This site, on a head-tail adaptor protein from Actinomadura, asks a binder to cover several kinds of surface at once: a largely nonpolar helix, strands that mix aromatic rings with polar and charged groups, and a proline- and glycine-rich loop with few side chains to grip. The binder is an 80-residue minibinder, and every mutation below is made in it. The structures and binding effects described here, however plausible, are computed and not measured.

Target sequence: MGNPVGAVMGLLAATLGPDSLTVIQPGPTDAHGDPAGPDARALVAGCQVQPAGSTENNDSGDTVTTRMRVYAPAYAPVTATSRIEWNTLPWDVEGEPQVWPGPTGAPHHMEFVIVRTTG

Starting design: SLKDLPESQLKLVKAVMPDKIAEDLFKFVKEKYGAEVVNVVPIVGSLLFIFEDKDGNEVRVLVDENLNMVINIKPSPKNQ

## Trial 1: Val70Glu

Val70Glu is predicted to be unfavorable for binding. Both side chains rest on Gly102 and Pro103 of the target loop, so the contacts do not explain the decline. Possibly the carboxylate gives up water without finding a charged partner. The starting sequence remains the working design.

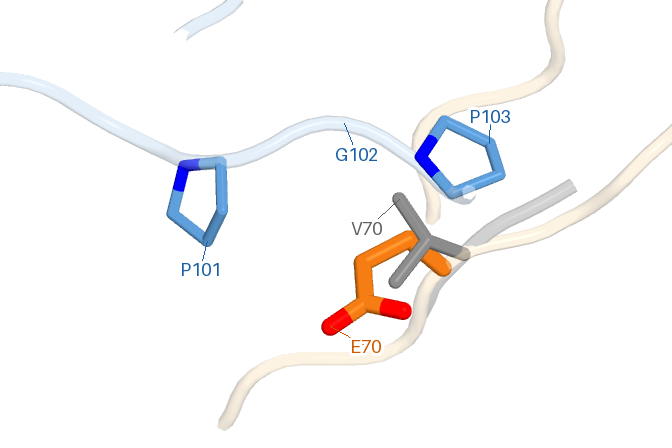
Val70Glu beside target Pro101, Gly102 and Pro103, with the old side chain gray, the new one orange and the target's residues blue. The close-ups each come from a single predicted structure, whose polar contacts are dashed; a bond that most other predictions lack is treated as absent in the text.

## Trial 2: Leu48Ile, Leu62Val, Asp64Ser

For the variant combining Leu48Ile, Leu62Val and Asp64Ser, predicted affinity declines. The original side chains lie against target Tyr71, His108 and Pro103, respectively. The variant cannot be placed reliably on the target, so the loss cannot be traced to one mutation. All three are dropped.

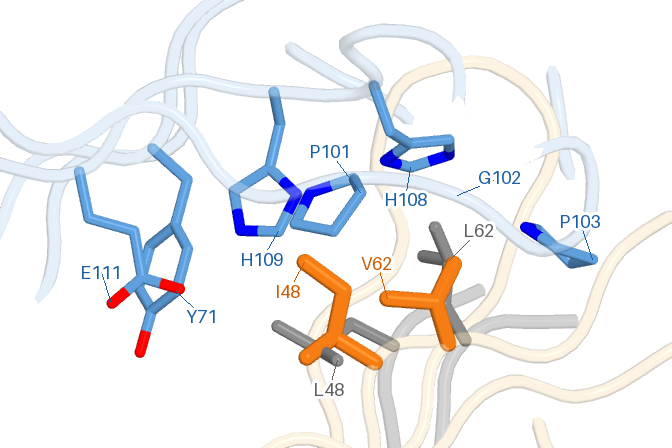
Leu62Val and Leu48Ile, with target Tyr71, Pro101 to Pro103, His108, His109 and Glu111.

## Trial 3: Val44Ser, Val70Arg

Val44Ser together with Val70Arg is predicted to make a better binder. Arg70 extends the packing along the target loop to Pro101 and hydrogen-bonds to the backbone of Gly102, a donor role that neither valine nor glutamate can play. Ser44 gives up valine's packing and backbone hydrogen bond with target His108, making only glancing contacts. Nearby, however, binder Ile43 and Gly45 gain main-chain hydrogen bonds with target Thr15, and binder Leu47 settles against it. Either mutation could be responsible, and both enter the working design.

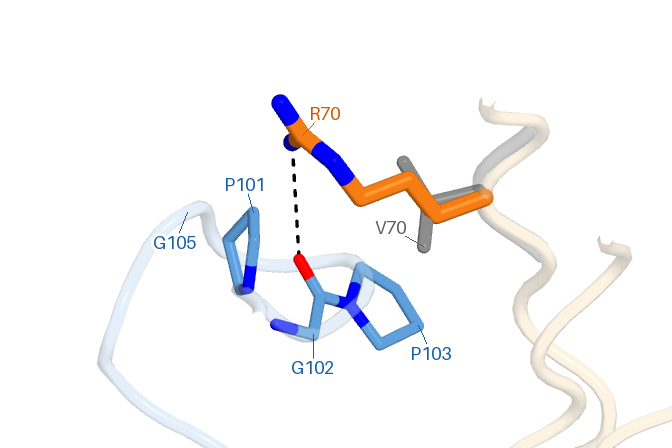
Val70Arg, with target Pro101, Gly102, Pro103 and Gly105.

## Trial 4: Gly45Tyr

With Gly45Tyr, predicted binding improves. Glycine in this binder loop offers only backbone hydrogen bonds to target Thr15. Tyrosine keeps the bond between the two main chains and adds packing against Leu12 and Leu16 of the target. Covering those leucines probably outweighs the lost contact between binder Val16 and target Leu11. Tyr45 is carried forward.

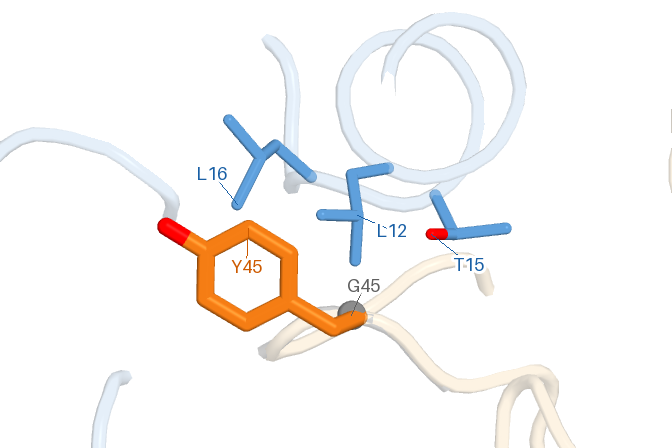
Gly45Tyr, with target Leu12, Thr15 and Leu16.

## Trial 5: Leu12Ile

Leu12Ile produces essentially unaltered binding in the prediction. Leucine, on the binder's first helix, leans on target Ala14, whereas isoleucine only grazes it. That small contact appears to contribute little. The working design is unchanged.

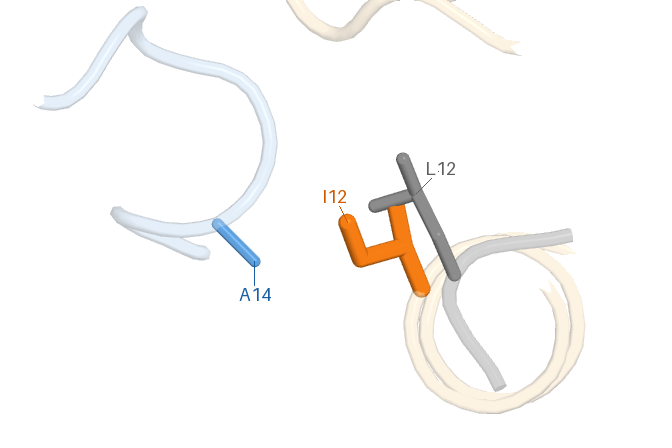
Binder Leu12Ile beside target Ala14.

## Trial 6: Ile43Thr, Glu65Asp

The paired Ile43Thr and Glu65Asp changes are predicted to hurt binding severely. Ile43 sits on the binder's first strand, against target Tyr71, Ala72 and His109, with its backbone bonded to Thr15. Glu65 touches target Leu12 from a loop. No dependable complex emerges for the variant. Putting a hydroxyl among the rings around position 43 could be costly, but this trial cannot separate the mutations. Neither is kept.

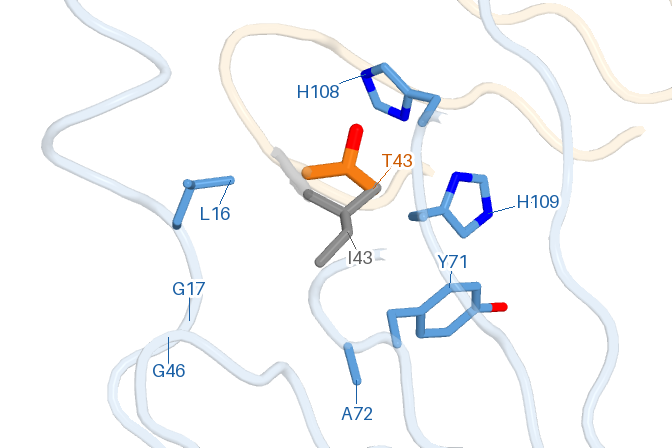
Ile43Thr, with nearby target residues including Tyr71, Ala72, His108 and His109.

## Trial 7: Leu12Ala, Leu62Val, Asn72Gln

The combination of Leu12Ala, Leu62Val and Asn72Gln is computed to be favorable for binding. Where Leu62 meets only target His108, Val62 also contacts Gly102 and Pro103. Gln72, one carbon longer than asparagine, reaches target Pro101 as well as Trp100. Binder Ala12 merely brushes target Ala14.

Elsewhere, binder Pro42 gains a backbone hydrogen bond to target Gln48, Ser44 packs against target His108, and Glu65 bonds to target Thr15. Binder Leu47 loosens from Thr15, and Arg70 loses its hydrogen bond. A closer fit to the target loop may explain the gain, though no mutation is isolated. All three join the working design.

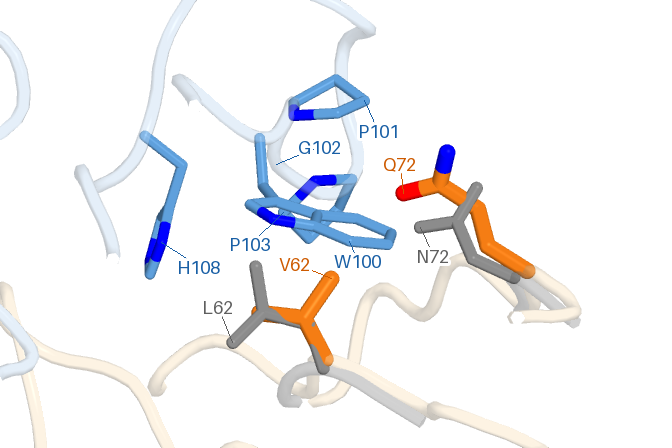
Leu62Val and Asn72Gln, with target Trp100 to Pro103 and His108.

## Trial 8: Ile43Thr, Ile50Met

For the Ile43Thr, Ile50Met variant, predicted affinity falls sharply. Ile50 hardly reaches target Tyr71, while Ile43 is well engaged with Tyr71, Ala72 and His109. The variant's binding geometry is uncertain. Since Ile43Thr is shared with the steep decline in trial 6, it is the likelier cause. Both isoleucines stay.

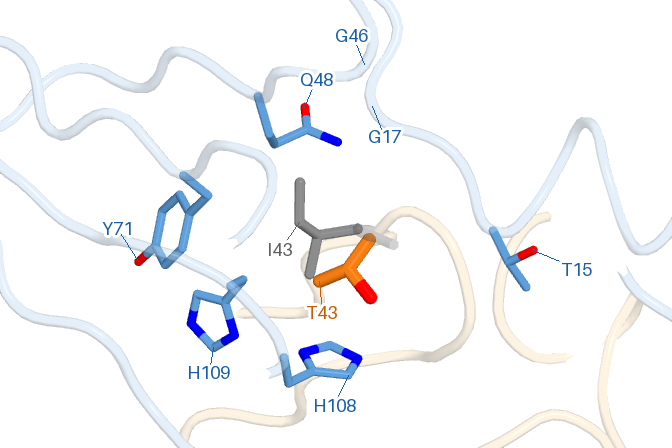
Ile43Thr laid onto the earlier design's pose, with target residues including Thr15, Gln48, Tyr71 and His109.

## Trial 9: Glu65Asn, Asn68Lys

Glu65Asn with Asn68Lys is expected to make a worse binder. Asn65 still touches target Leu11 but lacks glutamate's hydrogen bond to Thr15. Lys68 rests on target Pro103, as asparagine does, and binder Ser44 loses a backbone hydrogen bond to target His108. The missing bonds or the shift toward positive charge may be responsible. The working design stands.

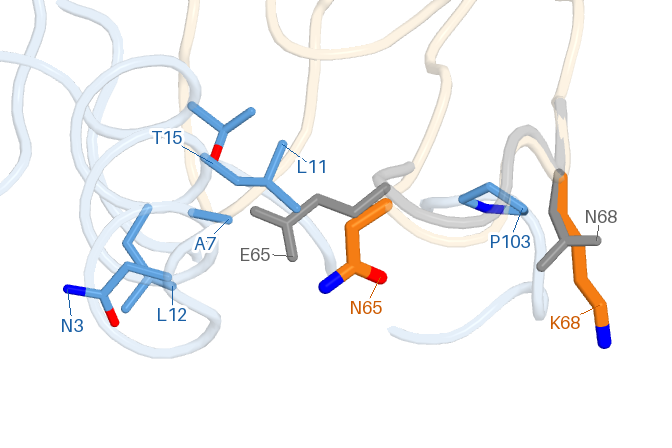
Glu65Asn and Asn68Lys, with target residues including Leu11, Thr15 and Pro103.

## Trial 10: Phe28Lys, Glu52Lys

With Phe28Lys and Glu52Lys, modelled binding holds steady. Neither position, on the binder's second helix and second strand, makes lasting contact with the target before or after. Added positive charge here seems to matter little to the interface, and the pair is not adopted.

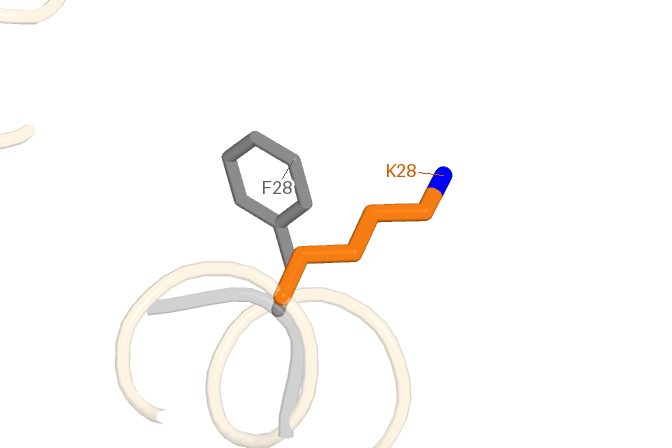
Phe28Lys, with no target residue close enough to be drawn.

## Trial 11: Asp64Ser, Glu65Asn

Asp64Ser plus Glu65Asn produces much weaker predicted binding. Asp64 lies against target Pro103, and Glu65 engages target Leu11 and Thr15, so these neighbors span loop and helix. The variant has no well-defined placement. Asn65 is compatible with a defined complex in trial 9, whereas Ser64 also appears in the unresolved variant of trial 2, which casts suspicion on losing Asp64. Both mutations are discarded.

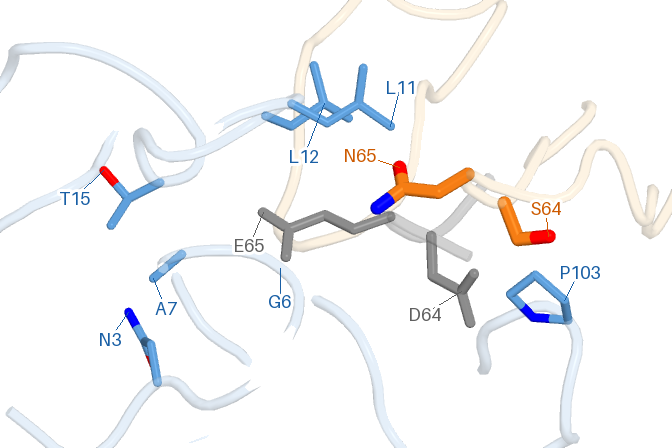
Glu65Asn and Asp64Ser, with target residues including Leu11, Thr15 and Pro103.

## Trial 12: Glu65Asp, Met69Ala

The Glu65Asp and Met69Ala changes are together predicted to be neutral for binding. The shorter Asp65 loses the bond to target Thr15 and only skims Leu11, while position 69 stays at the fringe of target Pro103. That hydrogen bond therefore looks dispensable, at least with the negative charge retained, and Ile43Thr looks more likely to explain trial 6. The working design does not change.

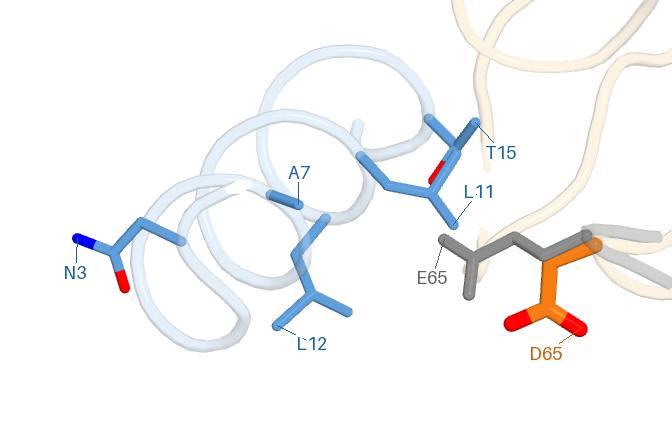
Glu65Asp, with target Asn3, Ala7, Leu11, Leu12 and Thr15.

## Trial 13: Leu47Arg, Gln72Asp

Leu47Arg with Gln72Asp is predicted to be strongly unfavorable for binding. Leu47 sits at the edge of target Ala14 and Thr15, and Gln72 covers target Trp100 and Pro101. Both mutations bring charge toward largely nonpolar surfaces, a plausible penalty, but the modelled complex is too uncertain to confirm it. Neither is retained.

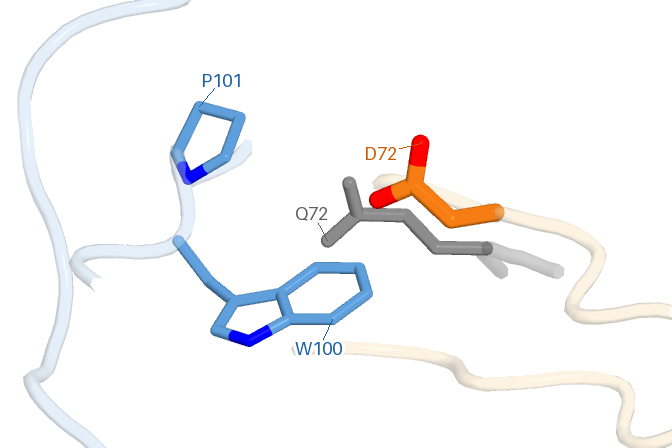
Gln72Asp beside target Trp100 and Pro101.

## Trial 14: Val62Leu, Glu65Lys, Gln72Asn

For the variant with Val62Leu, Glu65Lys and Gln72Asn, computed affinity declines. The two reversions undo contacts gained in trial 7: Leu62 loses target Gly102 and Pro103, and Asn72 loses Pro101. Lys65 makes no lasting contact. Binder Ser44 also loses packing and a hydrogen bond with target His108, and Lys74 leaves target Trp100. This fits a benefit from Val62 and Gln72, although the charge reversal at 65 confounds the comparison. The working design stays.

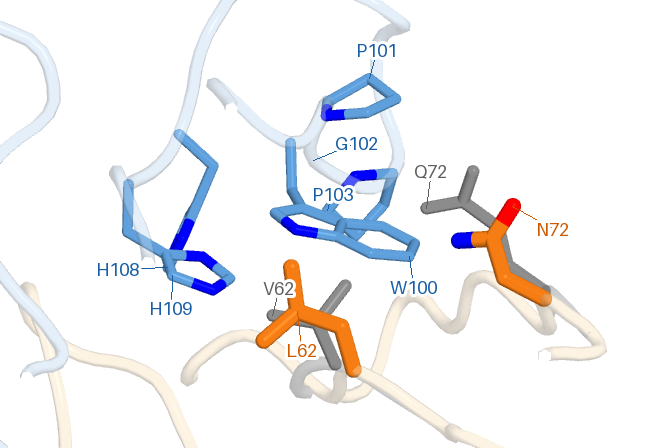
Val62Leu and Gln72Asn, with target Trp100 to Pro103, His108 and His109.

## Trial 15: Val41Gln, Tyr45Leu

Val41Gln with Tyr45Leu is predicted to make a far worse binder. Val41 nestles against target Gln48 and Tyr71, while Tyr45 covers target Leu12 and Leu16. The variant yields no trustworthy arrangement. A polar group at 41, the missing ring at 45, or both could be the reason. The pair is rejected.

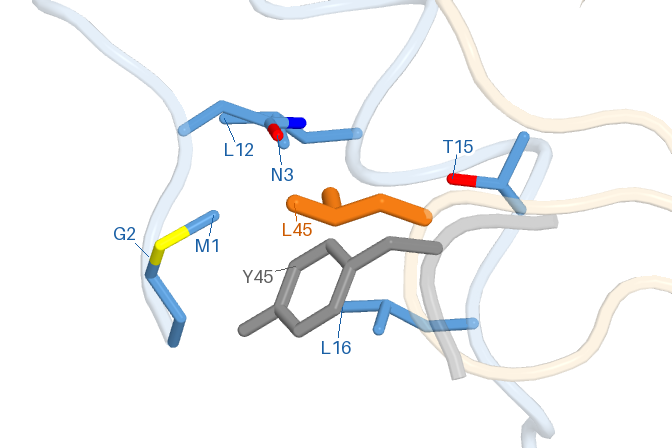
Tyr45Leu laid onto the earlier design's pose, with target residues including Leu12, Thr15 and Leu16.

## Trial 16: Val41Trp, Asp64Leu, Asn68Met

With Val41Trp, Asp64Leu and Asn68Met, predicted binding weakens greatly. Trp41 adds target Gln50 to valine's contacts, positions 64 and 68 still meet target Pro103, and binder Arg70 regains its bond to target Gly102. Yet binder Asn39 loses its hydrogen bond to Gln50, and Ile43 loses both its main-chain bond with target Thr15 and its packing on His109. The bulky indole may displace the first strand, though the other mutations could contribute. None is kept.

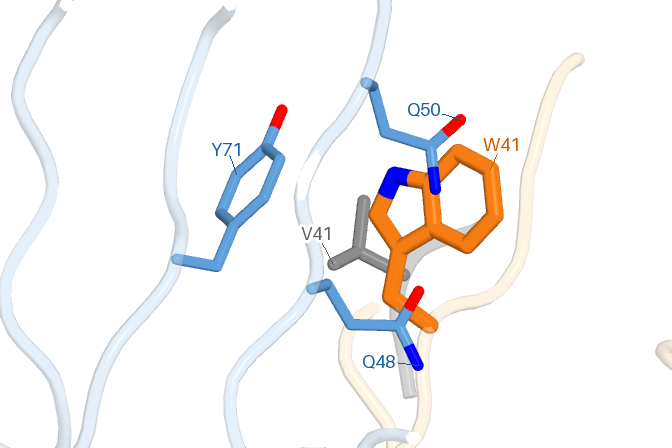
Val41Trp, with target Gln48, Gln50 and Tyr71.

## Trial 17: Ala12Leu, Leu48His

Ala12Leu combined with Leu48His produces much weaker binding in the prediction. Binder Ala12 scarcely meets target Ala14, whereas Leu48 packs against target Tyr71. The variant's position on the target is unresolved. Earlier working designs accommodate leucine at 12, so the more polar histidine beside Tyr71 is the stronger suspect. Both mutations are set aside.

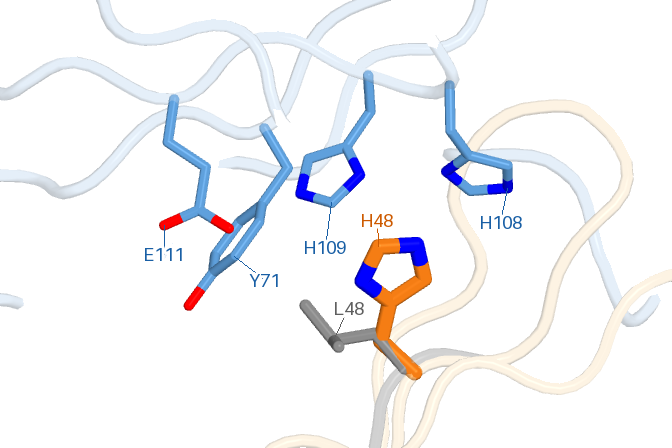
Leu48His laid onto the earlier design's pose, with target Tyr71, His108, His109 and Glu111.

## What the target wants

The best design is the one reached in trial 7, carrying Leu12Ala, Val44Ser, Gly45Tyr, Leu62Val, Val70Arg and Asn72Gln. It is predicted to bind far better than the start, with a confidently modelled interface.

Final design: SLKDLPESQLKAVKAVMPDKIAEDLFKFVKEKYGAEVVNVVPISYSLLFIFEDKDGNEVRVVVDENLNMRIQIKPSPKNQ

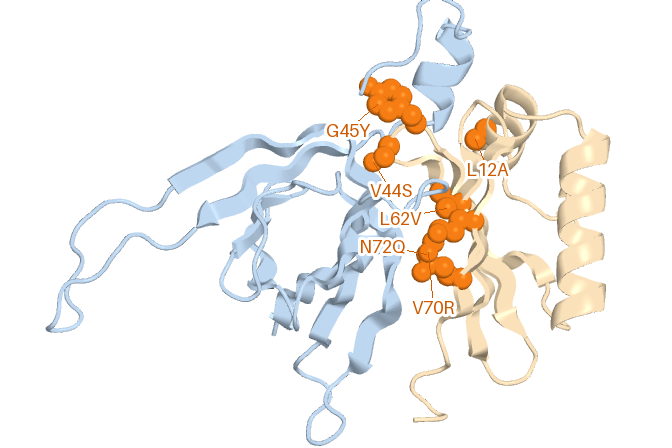
The whole final complex, with the target pale blue, the binder pale orange and the side chains that differ from the start as orange spheres.

The predictions favor a nonpolar center of binder Val41, Ile43 and Leu48 around target Tyr71. Beside it, they favor main-chain hydrogen bonds from positions 43 and 45 to target Thr15, and tyrosine at 45 over target Leu12 and Leu16, the only gain traced to a single mutation. Small polar Ser44 and Ser46 hydrogen-bond with target His108.

Along target Trp100 to Pro103, the preferred set is compact Val62 with the longer Arg70 and Gln72, supported by Asp64. Position 65 does best with an acidic side chain. The hydrogen bond from binder Asn39 to target Gln50 and the salt bridge from binder Arg60 to target Glu111 are present at both start and finish, though neither position is mutated. Binder positions 12, 28, 52 and 69 appear tolerant of the substitutions tried.

The predictions argue against polar replacements in the nonpolar center, great bulk at 41, acidic side chains at 70 or 72, and replacing Asp64. Most of these cautions come from combined mutations, so they are less certain than the case for Tyr45.